# Mutations in a minibinder against PSPTO_4127

The target was the UPF0225 protein PSPTO_4127 from Pseudomonas syringae pv. tomato.

Target sequence: MSSAICPCGSGDLLLACCGHYHAGQPAPCAEKLMRSRYSAYVLGLTDYLVQTTLPVQQAALDREAIAQWSAQSTWLGLEVESAEVLGGKPEHAFVTFTARWHDGNGEHSHKERSSFVQNQGHWYFIDSTVPLKAGRNDGCPCGSEQKFKKCCSAYVI

Starting binder sequence: DEEFLERLARRFVRKFREKGLELPFPFQFRSRLRRIFRERGLSEEEIDRRINRFIKIFRRLARQ

A model of the two together, with the target as the first chain:
Amino acid sequence: MSSAICPCGSGDLLLACCGHYHAGQPAPCAEKLMRSRYSAYVLGLTDYLVQTTLPVQQAALDREAIAQWSAQSTWLGLEVESAEVLGGKPEHAFVTFTARWHDGNGEHSHKERSSFVQNQGHWYFIDSTVPLKAGRNDGCPCGSEQKFKKCCSAYVI
Amino acid sequence: DEEFLERLARRFVRKFREKGLELPFPFQFRSRLRRIFRERGLSEEEIDRRINRFIKIFRRLARQ
Repeated sequence: MSSAICPCGSGDLLLACCGHYHAGQPAPCAEKLMRSRYSAYVLGLTDYLVQTTLPVQQAALDREAIAQWSAQSTWLGLEVESAEVLGGKPEHAFVTFTARWHDGNGEHSHKERSSFVQNQGHWYFIDSTVPLKAGRNDGCPCGSEQKFKKCCSAYVI
Repeated sequence: DEEFLERLARRFVRKFREKGLELPFPFQFRSRLRRIFRERGLSEEEIDRRINRFIKIFRRLARQ
């Protein structure tokens, strides 16, 4: 039984915080999903990081590179600055955060405004650097039945 | 190659601006960069230096 404090910075025990989501409970909002993904980097839970990325983007992820970076880093903390829920169907959200870590090249700080979409009760991270293959008037690859141009196209390059 | 890093950074900065996305790039982008550099035969230590250099170039260009 683990009594470790959750890496996400909430102050709660892991098992009472991000551990719920690692064990299979859907995160109730984008911020909690983002915190659980940070904790997954700390804990080396590469499958969780893949599974919580927008499904259509998962094949483009480099699982080995993610695992190596997770394992080679000493994670120093997370600060969540804001969460913005955008209306509509499906819901989209932004979470702005700063993560810090140390590796063989020194200490690093990274600020990011990450994008998320909710589909069928599950929040997913949208990797803005992984293009979605769809015409503007096609159904969105996220599975929402909305036109791509009115859905996830604004969240990827 | 430093020239390659600059061309790659300019390409991504342009794409982010066209979409109005926040210019500090996604956390997972580091893993994509690592794959690109690994395919070029770089050592893991050199890959880390190249990623850090790319990020500095990216941030400089994004401010323009």

Every structure and change in binding described here was predicted by computation, not measured.

Trial 1. On this prediction, R34Y would make binding stronger than in the starting design. The arginine, in the binder's second helix, had rested against target A65. Tyrosine kept that contact and added a hydrogen bond to target Q68, while binder P26 settled against target W69 and W101. Either the new bond or the packing on the tryptophans may have helped. The mutant became the current lead.

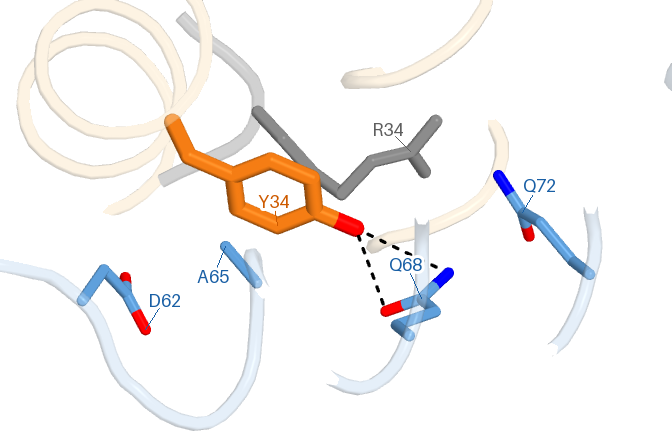
R34Y beside target D62, A65, Q68 and Q72, with the old side chain in gray, the new one in orange and target residues in blue. The close-ups each come from a single predicted structure, whose polar contacts are dashed; a bond that most other predictions lack is treated as absent in the text.

Trial 2. Relative to the current lead, F29L weakened the predicted interaction. The phenylalanine in helix 2 had lain against target T129, which leucine only grazed, and binder F27 lost contact with target W75. The smaller side chain probably could not cover the threonine as the ring had. F29 was retained.

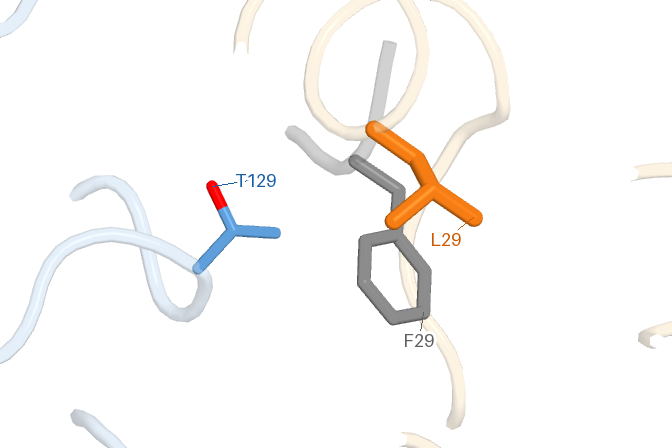
F29L beside target T129.

Trial 3. Computed affinity declined with E22D. In the loop after the binder's first helix, glutamate had packed along target R113, whereas aspartate, one methylene shorter, hydrogen-bonded to that residue's backbone. The binder shifted, taking its P26 off target W69 and W101 and its F27 off target Y41. That rearrangement may have cost more than the local change, and the mutation was dropped.

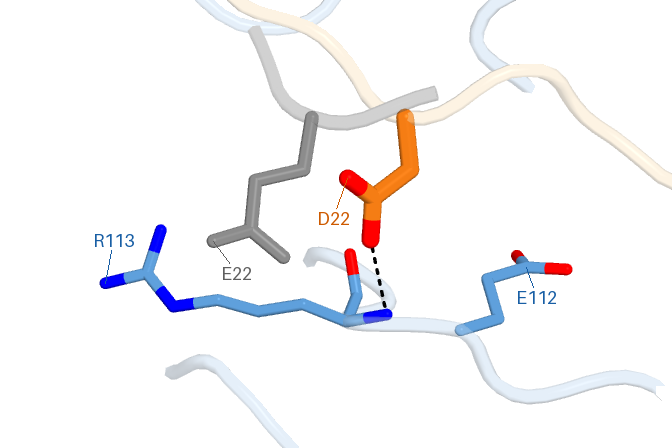
E22D with target E112 and R113.

Trial 4. Y34R/D48N was predicted to leave binding about the same. Back in helix 2, arginine gave up the tyrosine's bond to target Q68, but bonded to the backbone of target A65 and reached W69. In helix 3, asparagine lost the aspartate's hydrogen bond to target Q72. The contacts did not explain why undoing R34Y cost so little here. The current lead kept Y34 and D48.

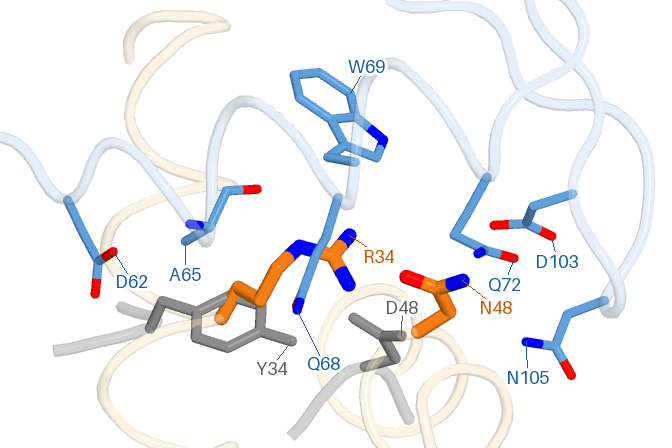
Y34R/D48N among target D62, A65, Q68, W69, Q72, D103 and N105.

Trial 5. Compared with the current lead, R32T made the modelled interaction weaker. This helix 2 arginine had hydrogen-bonded to the backbone of target T129. Threonine still touched T129 but bonded to its side chain instead, and binder P26 again left the two target tryptophans. Arginine's long reach to the backbone may have helped seat the helix, and R32 stayed.

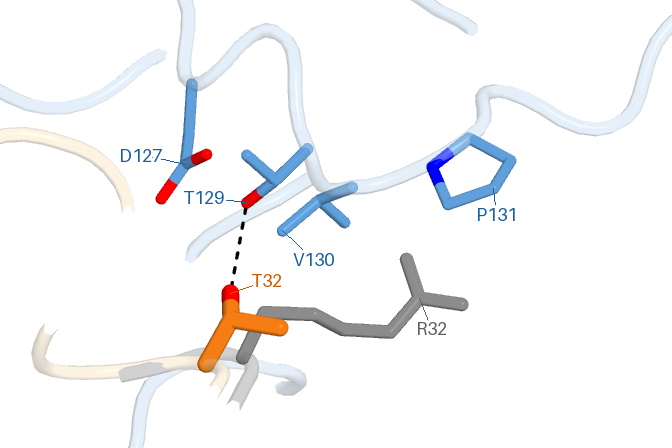
R32T with target D127, T129, V130 and P131.

Trial 6. Predicted affinity improved with F25G/E44L. Binder loop residue 25 bonded to target E112 through its backbone, which glycine did too, so the ring appeared dispensable. In helix 3, glutamate had scarcely reached target Q68, whereas leucine packed against both Q68 and E64. Added packing and the removal of a negative charge near target E64 were plausible benefits, as was a more flexible loop, but neither mutation was tested alone. Both were carried forward.

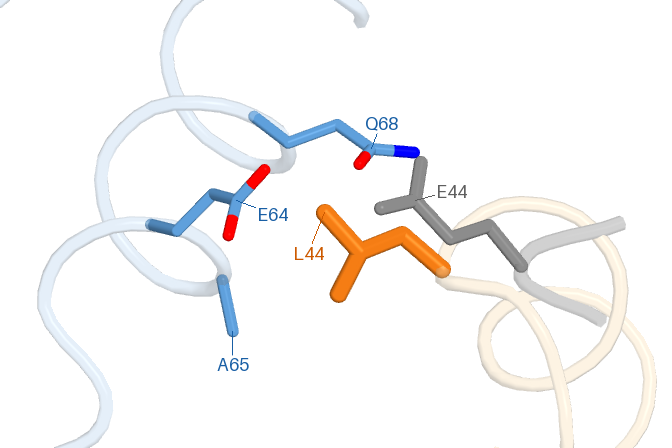
E44L with target E64, A65 and Q68.

Trial 7. By the calculation, E22D/D48S would make little difference to binding. In this background, binder E22 formed a salt bridge with target R113, and aspartate preserved it, perhaps explaining why the decline of trial 3 did not recur. In helix 3, serine lost the hydrogen bond that D48 now made to target Q68. Neither mutation was kept.

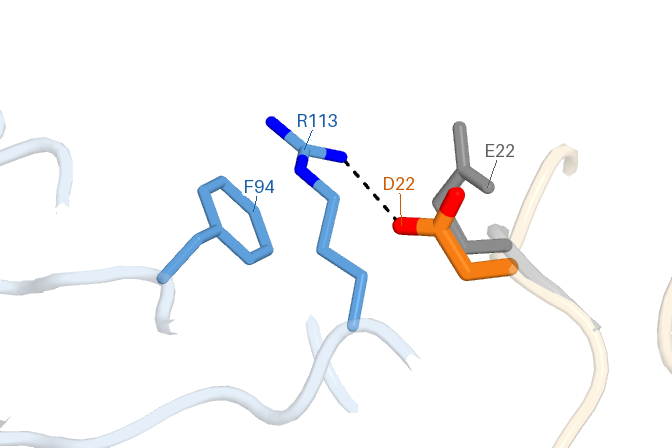
E22D beside target F94 and R113.

Trial 8. Against the current lead, E22P strengthened the computed interaction. Proline gave up the salt bridge but still lay against target R113 and also reached target F94. Binder G25 lost its backbone bond to target E112. The new nonpolar contact, possibly together with a stiffer loop, seemed to outweigh those polar losses. P22 joined the current lead.

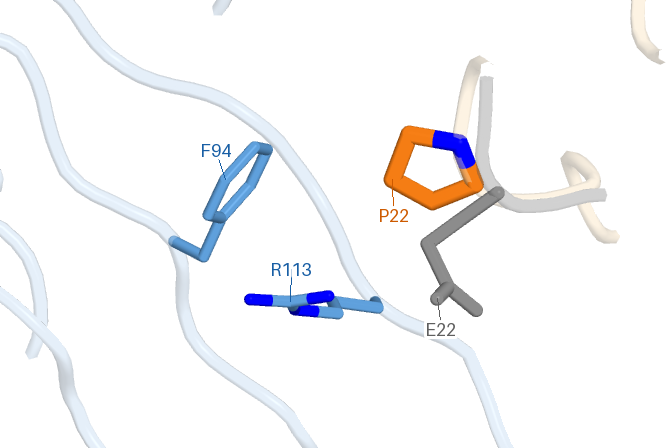
E22P beside target F94 and R113.

Trial 9. Expected affinity hardly moved with K19L. The helix 1 lysine had donated hydrogen bonds to the backbone of target S153 and V156, while leucine leaned on target I157 instead. Polar and hydrophobic contacts with the target's C-terminal tail apparently traded about evenly. K19 remained.

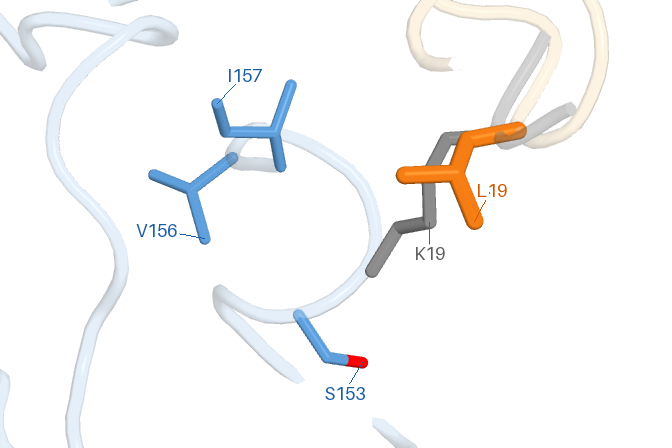
K19L with target S153, V156 and I157.

Trial 10. As modelled, F16Y would leave binding much as it was. The helix 1 phenylalanine had contacted target S128, T129 and I157. Tyrosine kept the packing on S128 and I157 and added hydrogen bonds to S128 and the backbone of T129. Those bonds may only have repaid the cost of taking a hydroxyl out of water. The mutation was not adopted.

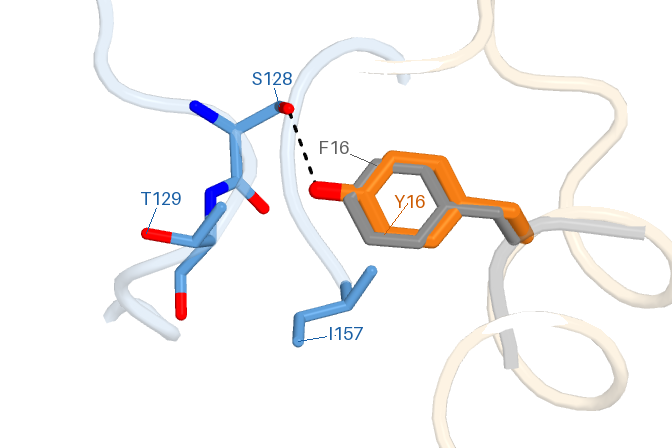
F16Y with target S128, T129 and I157.

Trial 11. Relative to the current lead, F16L/L44T gave a weaker predicted interaction. In helix 1, leucine held on to target I157 but lost S128 and T129. In helix 3, threonine lost the packing against target E64. Binder F27 and R32 also lost hydrogen bonds to the target. Both mutations reduced nonpolar surface, so either could have been responsible, and both were discarded.

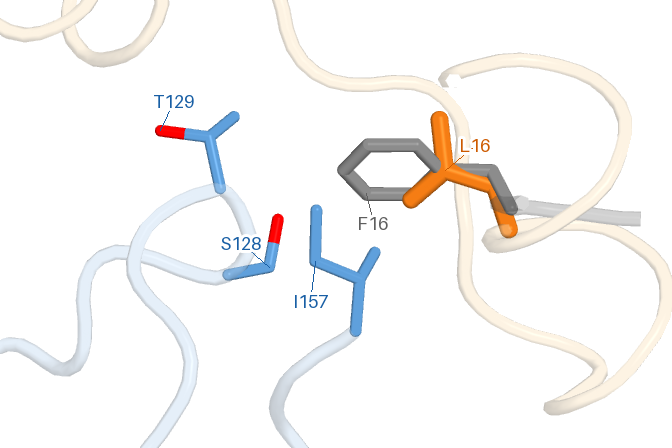
F16L with target S128, T129 and I157.

Trial 12. Computed affinity showed no real change with I55L. The helix 3 isoleucine had touched target H110, while leucine found no lasting partner on the target. This suggested that the contact contributed little, and the current lead stood.

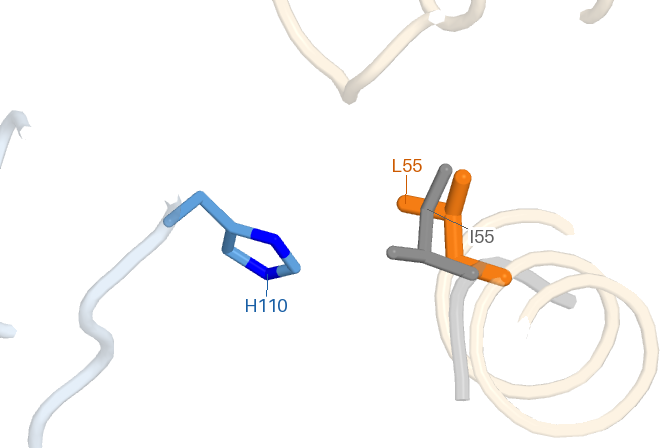
I55L beside target H110.

Trial 13. L21F was predicted to make binding weaker. The binder's loop leucine had nestled against target Y155, V156 and I157. Phenylalanine kept these and extended to target S128 and A154, but binder F16 lost target S128 and T129, and binder K19 lost its bond to target S153. The larger ring probably crowded its neighbours out of useful positions. L21 was retained.

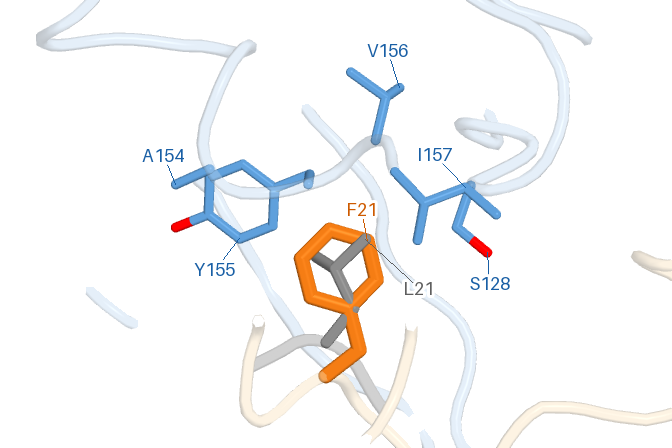
L21F among target S128, A154, Y155, V156 and I157.

Trial 14. Set against the current lead, S31P weakened the modelled interaction. The serine had only brushed target A60, L61 and D62. Proline gained packing on target I66, but binder F27 lost its backbone bond to target E112. Lacking an amide hydrogen, proline may have distorted helix 2, and it was not kept.

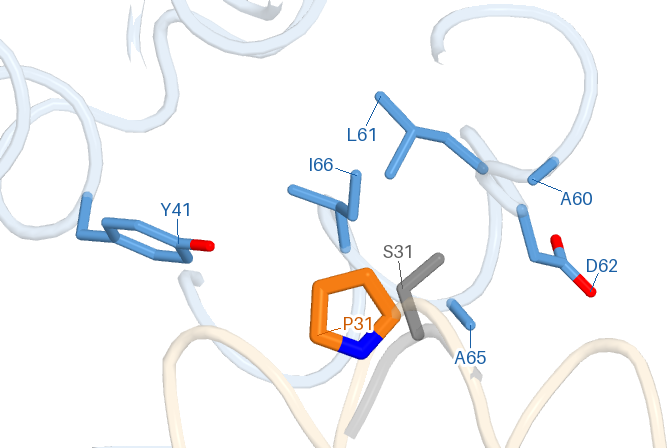
S31P among target Y41, A60, L61, D62, A65 and I66.

The best design overall came from trial 8 and carried E22P/F25G/R34Y/E44L. It was predicted to bind far better than the starting design, with moderate confidence in the modelled interface.

Final binder sequence: DEEFLERLARRFVRKFREKGLPLPGPFQFRSRLYRIFRERGLSLEEIDRRINRFIKIFRRLARQ

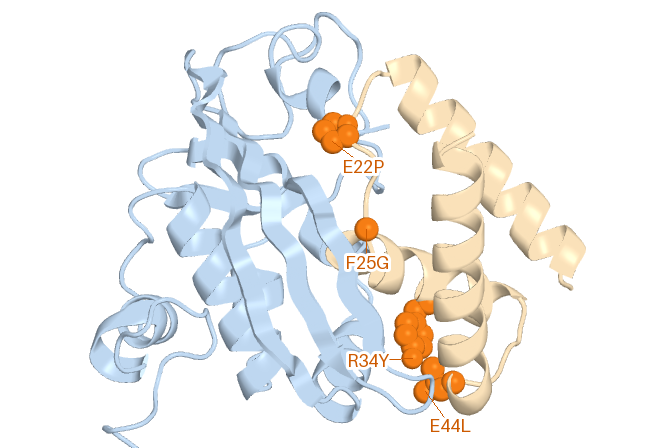
The final complex, with the target in pale blue, the binder in pale orange and the side chains that differ from the start as orange spheres.

Taken together, the predictions favored a binder whose P26 and F27 sat against the target's aromatic patch, with P26 on W69, W101 and H110 and F27 among Y41, W69, W75, F97 and W101. Neither binder residue was mutated, so their importance was inferred from contacts. Around target S128 and T129, the preferred binder residues were aromatic rings at 16 and 29 and an arginine at 32, with leucine at 21 against the target's tail. The predicted gains came with tyrosine at 34 against target A65, proline at 22 against target F94 and R113, and glycine at 25 paired with leucine at 44, the latter near target E64.

Binder positions 19 and 55 tolerated leucine without benefit. The predictions argued against smaller side chains at 29 and 32, shrinking 16 and 44 together, a bulky ring at 21 and proline at 31, while aspartate at 22 brought no gain in either setting.